Q: The target is 6,7-dimethyl-8-ribityllumazine synthase from Alphaproteobacteria.

Target sequence: MEKKILIINANYYQDISDRLVAGATNYLKENGIDYKVINVPGALEISSAINSIISNNTLNDNDIGFIAIGCVVRGETSHYDIVANESAAGLTQLSISKNIIVTNSILTVENKQQALDRSLDDTTNKGYHAAYACNLLLDIKNGKF

Starting minibinder: NRPVTFEDIEQTYARFREAAAAGDPRADALAVELFRLIREFLAEYSDTPDGKEANRIYFDASKYLN

This is the structural model for those sequences.
């Protein structure tokens, strides 16, 4: 059975999310892992999209992993804290209650420069690391430790 | 604590929509409560018709905060 990883990309800040997706896909290509990118409007929608995918489709759960990608930048409104906290809570709920592998590359930053610094074109890219972690956790789930 | 019901979600969603439409600052707290209720409900009932509707409600309400 070959692994397949679904990248759920919140593209509200498209320039940042594109960089994170590139980091993730660089890792996956280097390791010969099949993937698909699915776009959603914002970080809150990621967990809902994953739930729809697993609830509406017959999947081989042992070979499927998810990478959450997005960027939340503190702005003039108070919604930043809600979006950051609730998106993380949604992913944690899925991981625990559904025994699925979801790794998190949703950046929660004070400004766009911090997001750029975390999405460089190298192995420090948070999308790259999230793909690495997703692959590792799939191996653990399948008894390869 | 009692299990979250779909009726709990529907009632909170209605209050959230009313507050959001009115620009009421309570809309933020109602959204957080709504998301918590939905997460608890989906932990048990995600594959049911009510679970699929709860997930749709989550998706719809999340647009308010983005």
């Amino acid at each position: 059975m070959e692994k397949k990883i679904l990248i759920i990309n919140a593209n509200y800040y498209q320039d940042i999310s594109d960089r994170l997706v590139a980091g993730a896909t660089n890792y996956l290509k280097e390791n010969g892992i099949d993937y698909k990118v699915i776009n959603v409007p914002g970080a809150l929608e990621i967990s809902s999209a994953i739930n729809s995918i697993i609830s509406n489709n017959t999947l081989n759960d042992n070979d499927i992993g998810f990478i959450a990608i997005g960027c939340v930048v503190r702005g003039e409104t108070s919604h930043y804290d809600i979006v950051a906290n609730e998106s993380a809570a949604g992913l944690t709920q899925l991981s625990i209650s559904k025994n699925i592998i979801v790794t998190n590359s949703i950046l929660t930053v004070e400004n766009k420069q911090q997001a750029l610094d975390r999405s460089l074109d190298d192995t420090t890219n948070k999308g790259y690391h999230a793909a690495y972690a997703c692959n590792l956790l799939l191996d653990i789930k399948n008894g390869k430790f | 604590n009692r299990p979250v019901t779909f009726e709990d979600i529907e009632q909170t969603y209605a209050r959230f929509r009313e507050a959001a439409a009115a620009g009421d600052p309570r809309a933020d707290a109602l959204a957080v409560e709504l998301f918590r209720l939905i997460r608890e409900f989906l932990a048990e009932y995600s594959d049911t018709p009510d679970g699929k509707e709860a997930n749709r409600i989550y998706f719809d309400a999340s647009k308010y905060l983005n």

A: All the structures and binding outcomes here are computed predictions rather than measurements.

Q: How should the first candidate, R26E, rank against the starting design?

A: Level with it in predicted binding. The binder's Arg26, in helix 2, makes no lasting contact with the target, and neither does glutamate. That probably explains why reversing the charge matters so little. Arg26 stays.

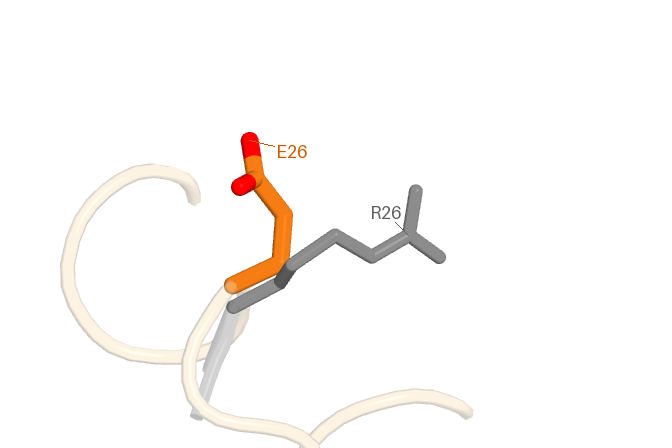
R26E is shown with the old side chain in gray and the new one in orange; target residues, blue in these close-ups, are too distant to appear. Only one of the repeated predictions is pictured each time, with dashes for its possible hydrogen bonds; the description keeps to bonds found in a majority of the models.

Q: Is the F35M candidate a tighter or a looser binder?

A: Looser, by prediction. In helix 2, the binder's Phe35 rests against the target's Leu44 and Glu86, whereas methionine keeps only the Glu86 contact. The broad ring seems to cover the greasy leucine in a way the slimmer chain cannot. A new salt bridge from the binder's Arg36 to Glu86 does not compensate, and Phe35 stays.

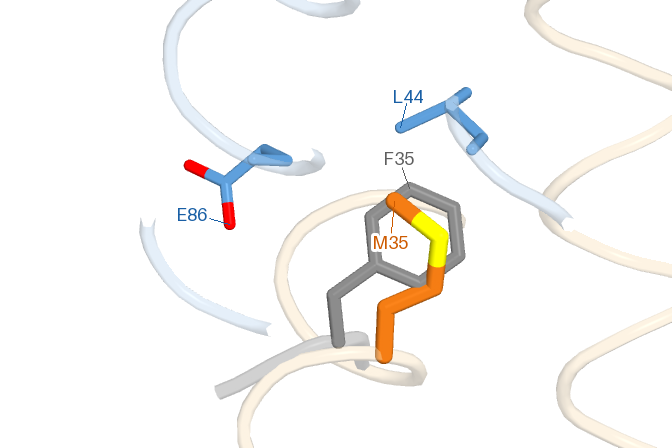
F35M is shown with the target's Leu44 and Glu86.

Q: Would N66R tighten or loosen the grip on the target?

A: It is expected to tighten it. Asn66, at the binder's C-terminal end, hydrogen-bonds to the target's Glu45. Arginine turns this into a salt bridge and also lies against the target's Pro41. Its positive charge and longer reach plausibly outweigh the hydrogen bond that the binder's Ser62 loses to Glu45. This becomes the best design so far.

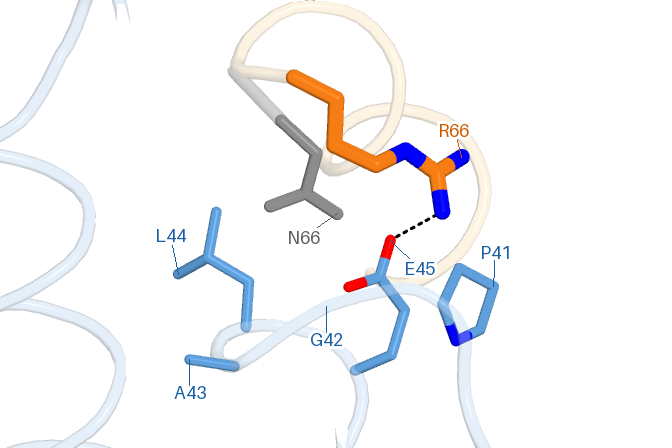
N66R is shown with the target's stretch from Pro41 to Glu45.

Q: Which direction does binding move with R39Y?

A: Downward, in the prediction. The binder's Arg39, in helix 2, forms a salt bridge with the target's Glu86 and leans on Ala89 and Gln93. Tyrosine hydrogen-bonds to Glu86 and Gln93 and adds contact with Gly90, while the binder's Arg36 picks up a salt bridge to Glu86. These additions apparently cannot replace the charge pairing from position 39, so Arg39 is kept.

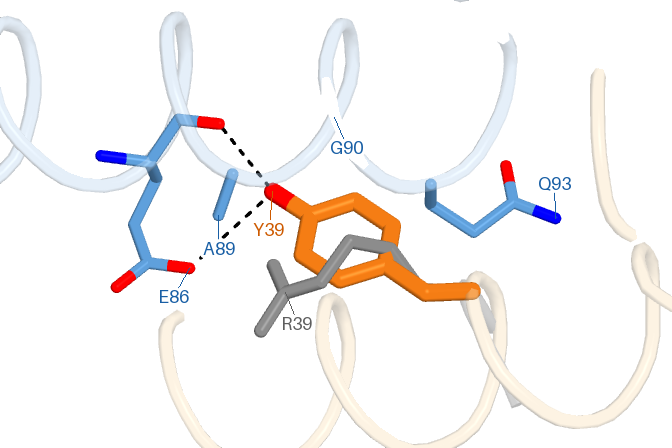
R39Y is shown with the target's Glu86, Ala89, Gly90 and Gln93.

Q: For N55L, what is the direction of any change?

A: Predicted binding deteriorates sharply. From helix 3, the binder's Asn55 hydrogen-bonds to the target's Ser48, Asn51 and Ser52. Leucine is similar in size and still touches Ser48 and Asn51, but those bonds vanish, as does one between the binder's Asp47 and the target's Ser55. Filling the space seems insufficient on such a polar patch. Asn55 stays.

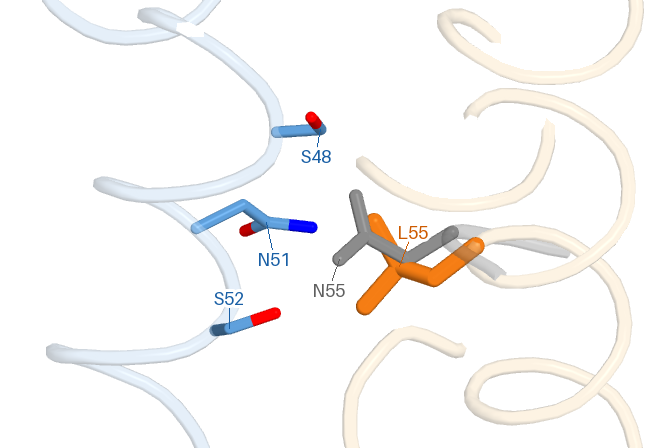
N55L is shown with the target's Ser48, Asn51 and Ser52.

Q: How would you characterise the outcome of R39S?

A: Severely impaired binding is predicted. Serine at the binder's position 39 retains contact with the target's Gln93 but loses Ala89 and the Glu86 salt bridge, even though the binder's Arg36 again pairs with Glu86. Serine lacks both charge and reach, which may be why it costs more than tyrosine did. The mutation is dropped.

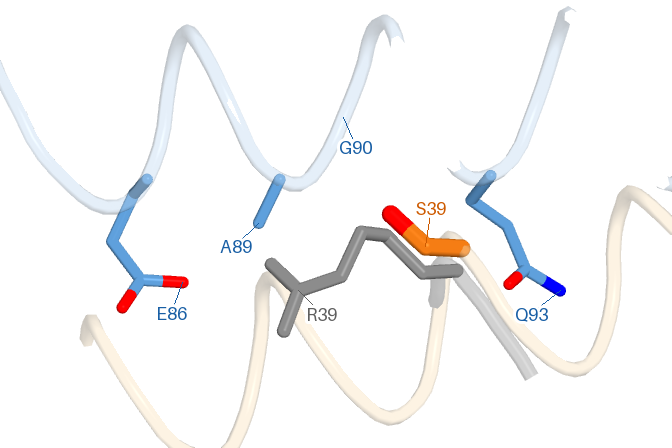
R39S is shown with the target's Glu86, Ala89, Gly90 and Gln93.

Q: Where should N55W rank against the best design so far?

A: Far below it in predicted binding. No reliable bound arrangement emerges, so tryptophan's contacts cannot be described. Its bulky ring may simply not fit where the binder's Asn55 bonds to the target's Ser48, Asn51 and Ser52. Asparagine is retained.

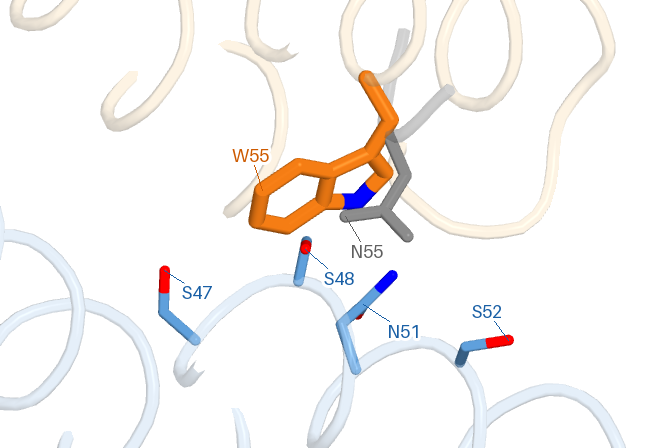
N55W is shown with the target's Ser47, Ser48, Asn51 and Ser52.

Q: Is R39S+K63H a tighter or a looser binder?

A: Much looser, as modelled. The binder's Ser39 gives up the salt bridge to the target's Glu86 and only grazes Gln93. At position 63 in helix 3, lysine and histidine alike just brush the target's Glu45. R39S alone already caused a large predicted loss, so it could account for this one, with no evident rescue by histidine. Neither mutation is kept.

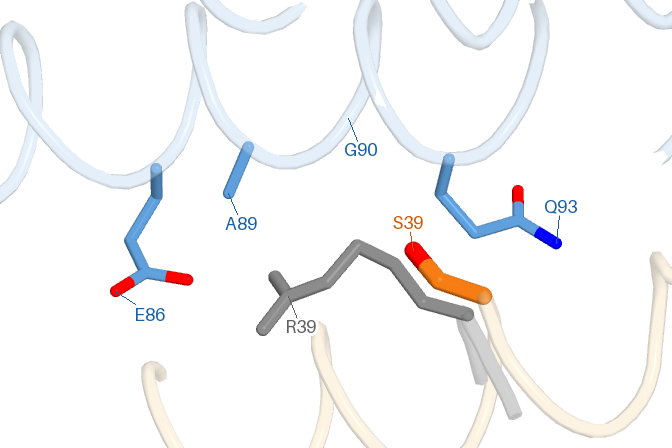
The R39S mutation of this pair is shown with the target's Glu86, Ala89, Gly90 and Gln93.

Q: Would F59D tighten or loosen the grip?

A: Tighten it, according to the prediction. The binder's Phe59, in helix 3, lies against the target's charged Glu45; aspartate instead hydrogen-bonds to the target's Ser48. The binder's Tyr58 also settles against the target's Leu44 and bonds to its backbone, although Asn55 on the binder gives up some bonding to Ser48. A polar side chain appears to suit this spot better than a greasy ring. F59D joins N66R in the best design so far.

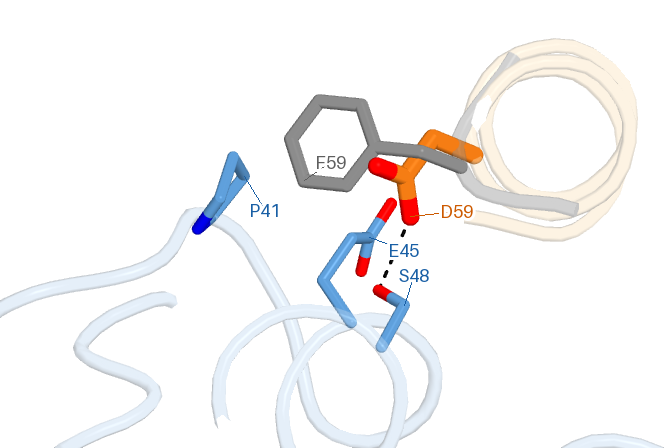
F59D is shown with the target's Pro41, Glu45 and Ser48.

Q: Which way does binding move with R26E on this updated design?

A: Nowhere; predicted binding stays about flat. With either arginine or glutamate, the binder's position 26 still has no steady partner on the target. The mutation is not adopted.

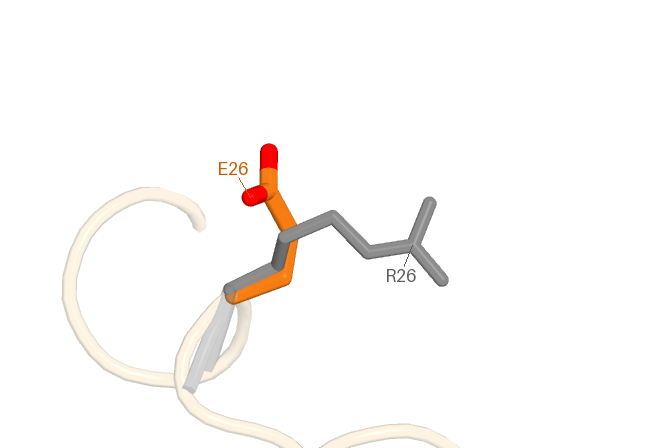
R26E is shown with no target residue near enough to draw.

Q: What is the direction of any change with L42K?

A: Downward: computed binding deteriorates. The binder's Leu42, in helix 2, hydrogen-bonds to the target's Lys98 through its backbone, and lysine preserves that bond. Elsewhere, the binder's Phe35 loses the target's Leu44, and the binder's Asn55 loses its hydrogen bond to the target's Asn51. Those shifts, or a positive charge placed near Lys98, could explain the decline. Leu42 stays.

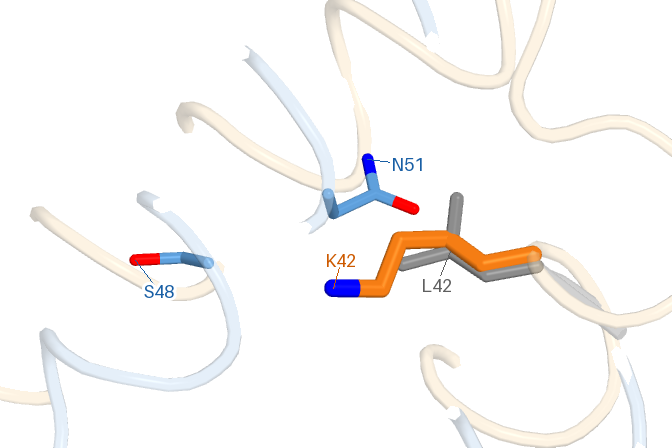
L42K is shown with the target's Ser48 and Asn51.

Q: How would you describe the outcome of L37M?

A: Essentially unchanged binding is predicted. Neither leucine nor methionine at this position in the binder's helix 2 engages the target consistently, so a mild hydrophobic swap presumably leaves the interface alone. Leu37 remains.

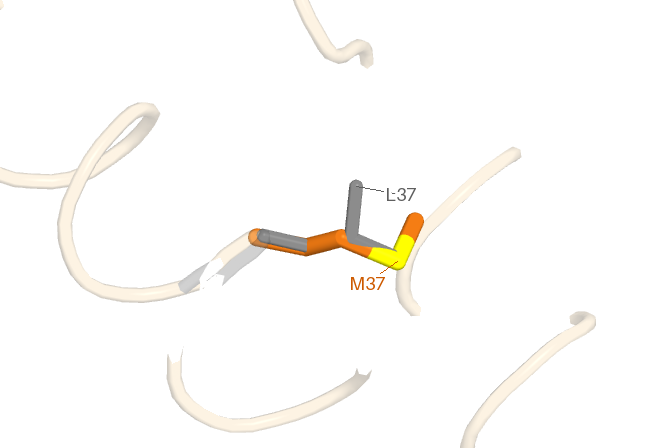
L37M is shown with no target residue within drawing range.

Q: How should N55L+D59L rank against the best design so far?

A: Far below it, by prediction. The binder's Leu55 touches the target's Ser48 but loses asparagine's hydrogen bonds to Ser48, Asn51 and Ser52. Its Leu59 loses aspartate's bond to Ser48 and only skims that residue and Glu45. The bond from the binder's Lys52 to the target's Asn56 also disappears. N55L was very costly in an earlier design, but this pair cannot show each mutation's share. Both are discarded.

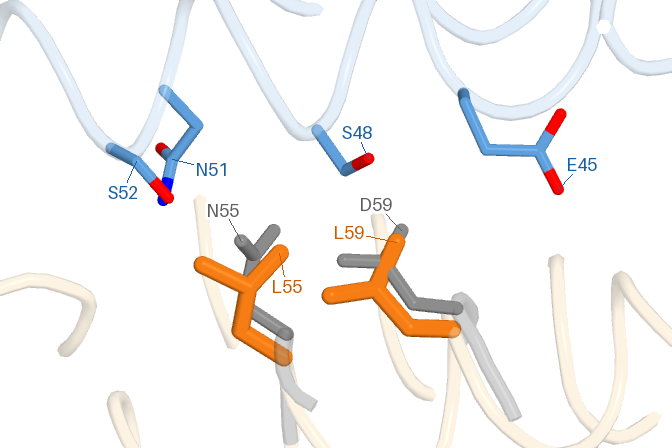
N55L+D59L is shown with the target's Glu45, Ser48, Asn51 and Ser52.

Q: Is D59L alone a tighter or a looser binder?

A: Looser in the prediction, though less drastically than the pair. The binder's Leu59 sits against the target's Glu45 and Ser48, without the hydrogen bond aspartate made to Ser48. Like phenylalanine before it, leucine offers a nonpolar surface to polar partners, which probably accounts for the loss. Asp59 stays.

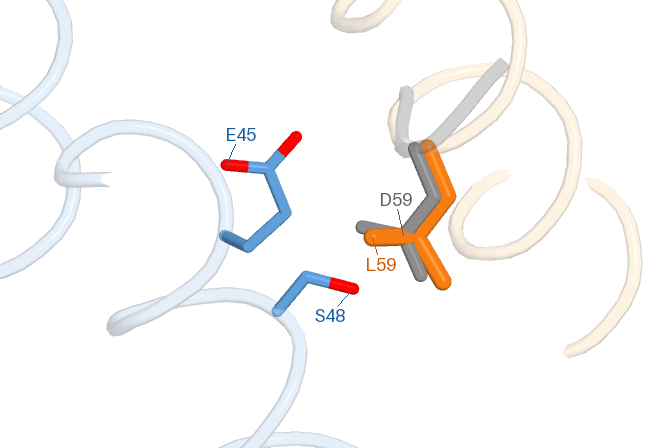
D59L is shown with the target's Glu45 and Ser48.

Q: Would R39K+Y58I tighten or loosen the grip?

A: It is expected to loosen it greatly, and the candidate has no trustworthy modelled placement on the target. Lysine keeps the charge of the binder's Arg39 but has a shorter reach toward the target's Glu86. Isoleucine removes the ring and hydroxyl of the binder's Tyr58, which touches the target's Leu44 and Ser48 and bonds to the Leu44 backbone. Either mutation or both could be responsible, and neither is kept.

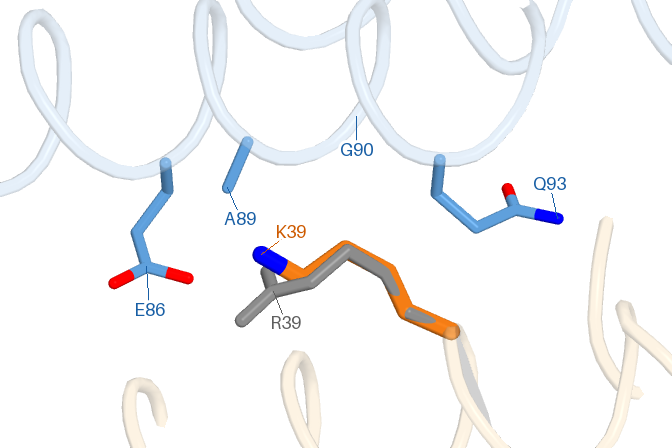
R39K is shown with the target's Glu86, Ala89, Gly90 and Gln93, with the variant laid onto the earlier design's pose.

Q: Which direction does binding move with D59R?

A: It stays roughly flat in the prediction. Arginine at the binder's position 59 keeps a hydrogen bond to the target's Ser48, rests against it and also bonds to Ser52. Opposite charges fare alike here while phenylalanine and leucine trail, suggesting that hydrogen bonding matters more than the sign of the charge. Asp59 is retained.

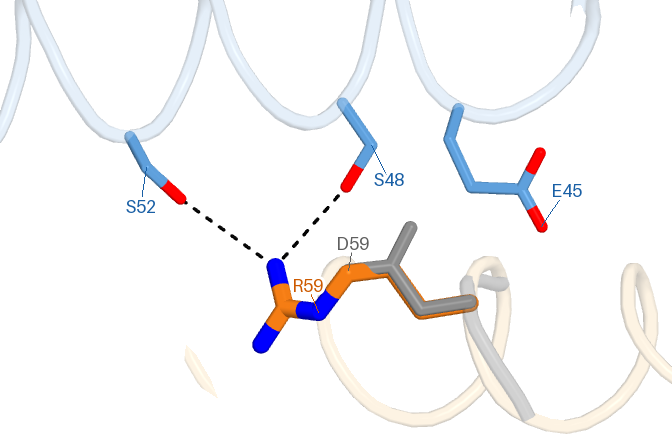
D59R is shown with the target's Glu45, Ser48 and Ser52.

Q: For L42E+S62A, which way does binding change, if at all?

A: Upward: predicted binding improves. The binder's Glu42 keeps the backbone bond to the target's Lys98 and adds a hydrogen bond to Asn51, which leucine's side chain cannot make. In helix 3, Ala62 touches the target's Leu44 as serine did, perhaps as a better hydrophobic match. The binder's Val32 and Leu65 also gain, respectively, contact with the target's Glu86 and a backbone bond to His79. Neither mutation is tested alone, so the credit goes to the pair, and both enter the best design so far.

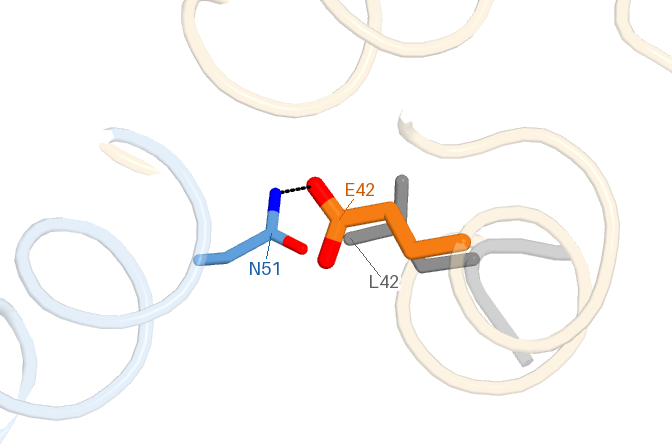
The L42E mutation of this pair is shown with the target's Asn51.

Q: How would you characterise the outcome of K52R?

A: Predicted binding is about the same. The binder's Lys52, in helix 3, hydrogen-bonds to the target's Asn56, whereas arginine makes only glancing contact. That bond may contribute little, though the contacts do not say why. Lys52 stays.

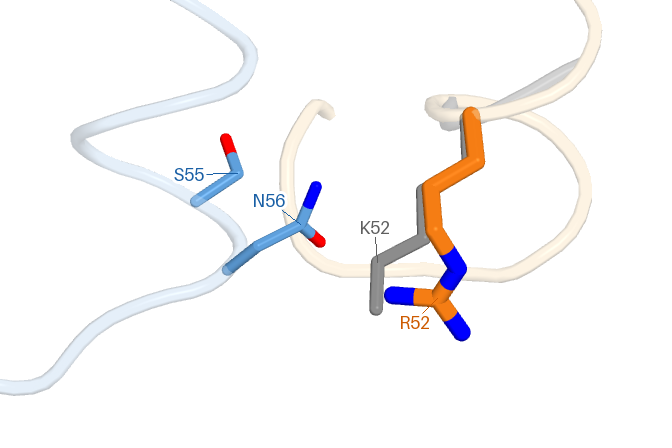
K52R is shown with the target's Ser55 and Asn56.

Q: Which design is best overall?

A: The one carrying L42E+F59D+S62A+N66R. It is predicted to bind far better than the starting design, with a confidently modelled interface.

Final sequence: NRPVTFEDIEQTYARFREAAAAGDPRADALAVELFRLIREFEAEYSDTPDGKEANRIYDDAAKYLR

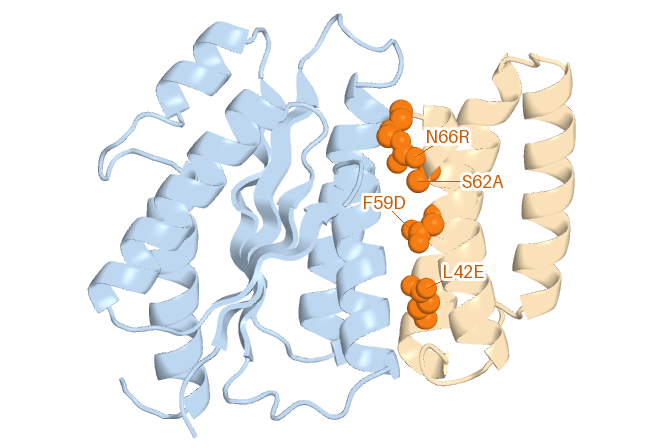
The final complex is shown with the target in pale blue, the binder in pale orange and the side chains that differ from the start as orange spheres.

Q: What does this target want from a binder?

A: The predictions favor arginine at binder positions 39 and 66, pairing with the target's Glu86 and Glu45. Against the target's polar patch of Ser48, Asn51 and Ser52, they favor asparagine at 55 and a hydrogen-bonding residue, aspartate or arginine, at 59. The target's Leu44 is best covered by the binder's Phe35, with Tyr58, Ala62 and Leu65 alongside, though those three are not tested individually. Glu42 and Ala62 are favored as a pair.

The predictions argue against hydrophobic replacements at binder positions 55 and 59, tyrosine or serine at 39, methionine at 35, lysine at 42, and the R39K+Y58I combination. The mutations tried at 26, 37 and 52 make little predicted difference.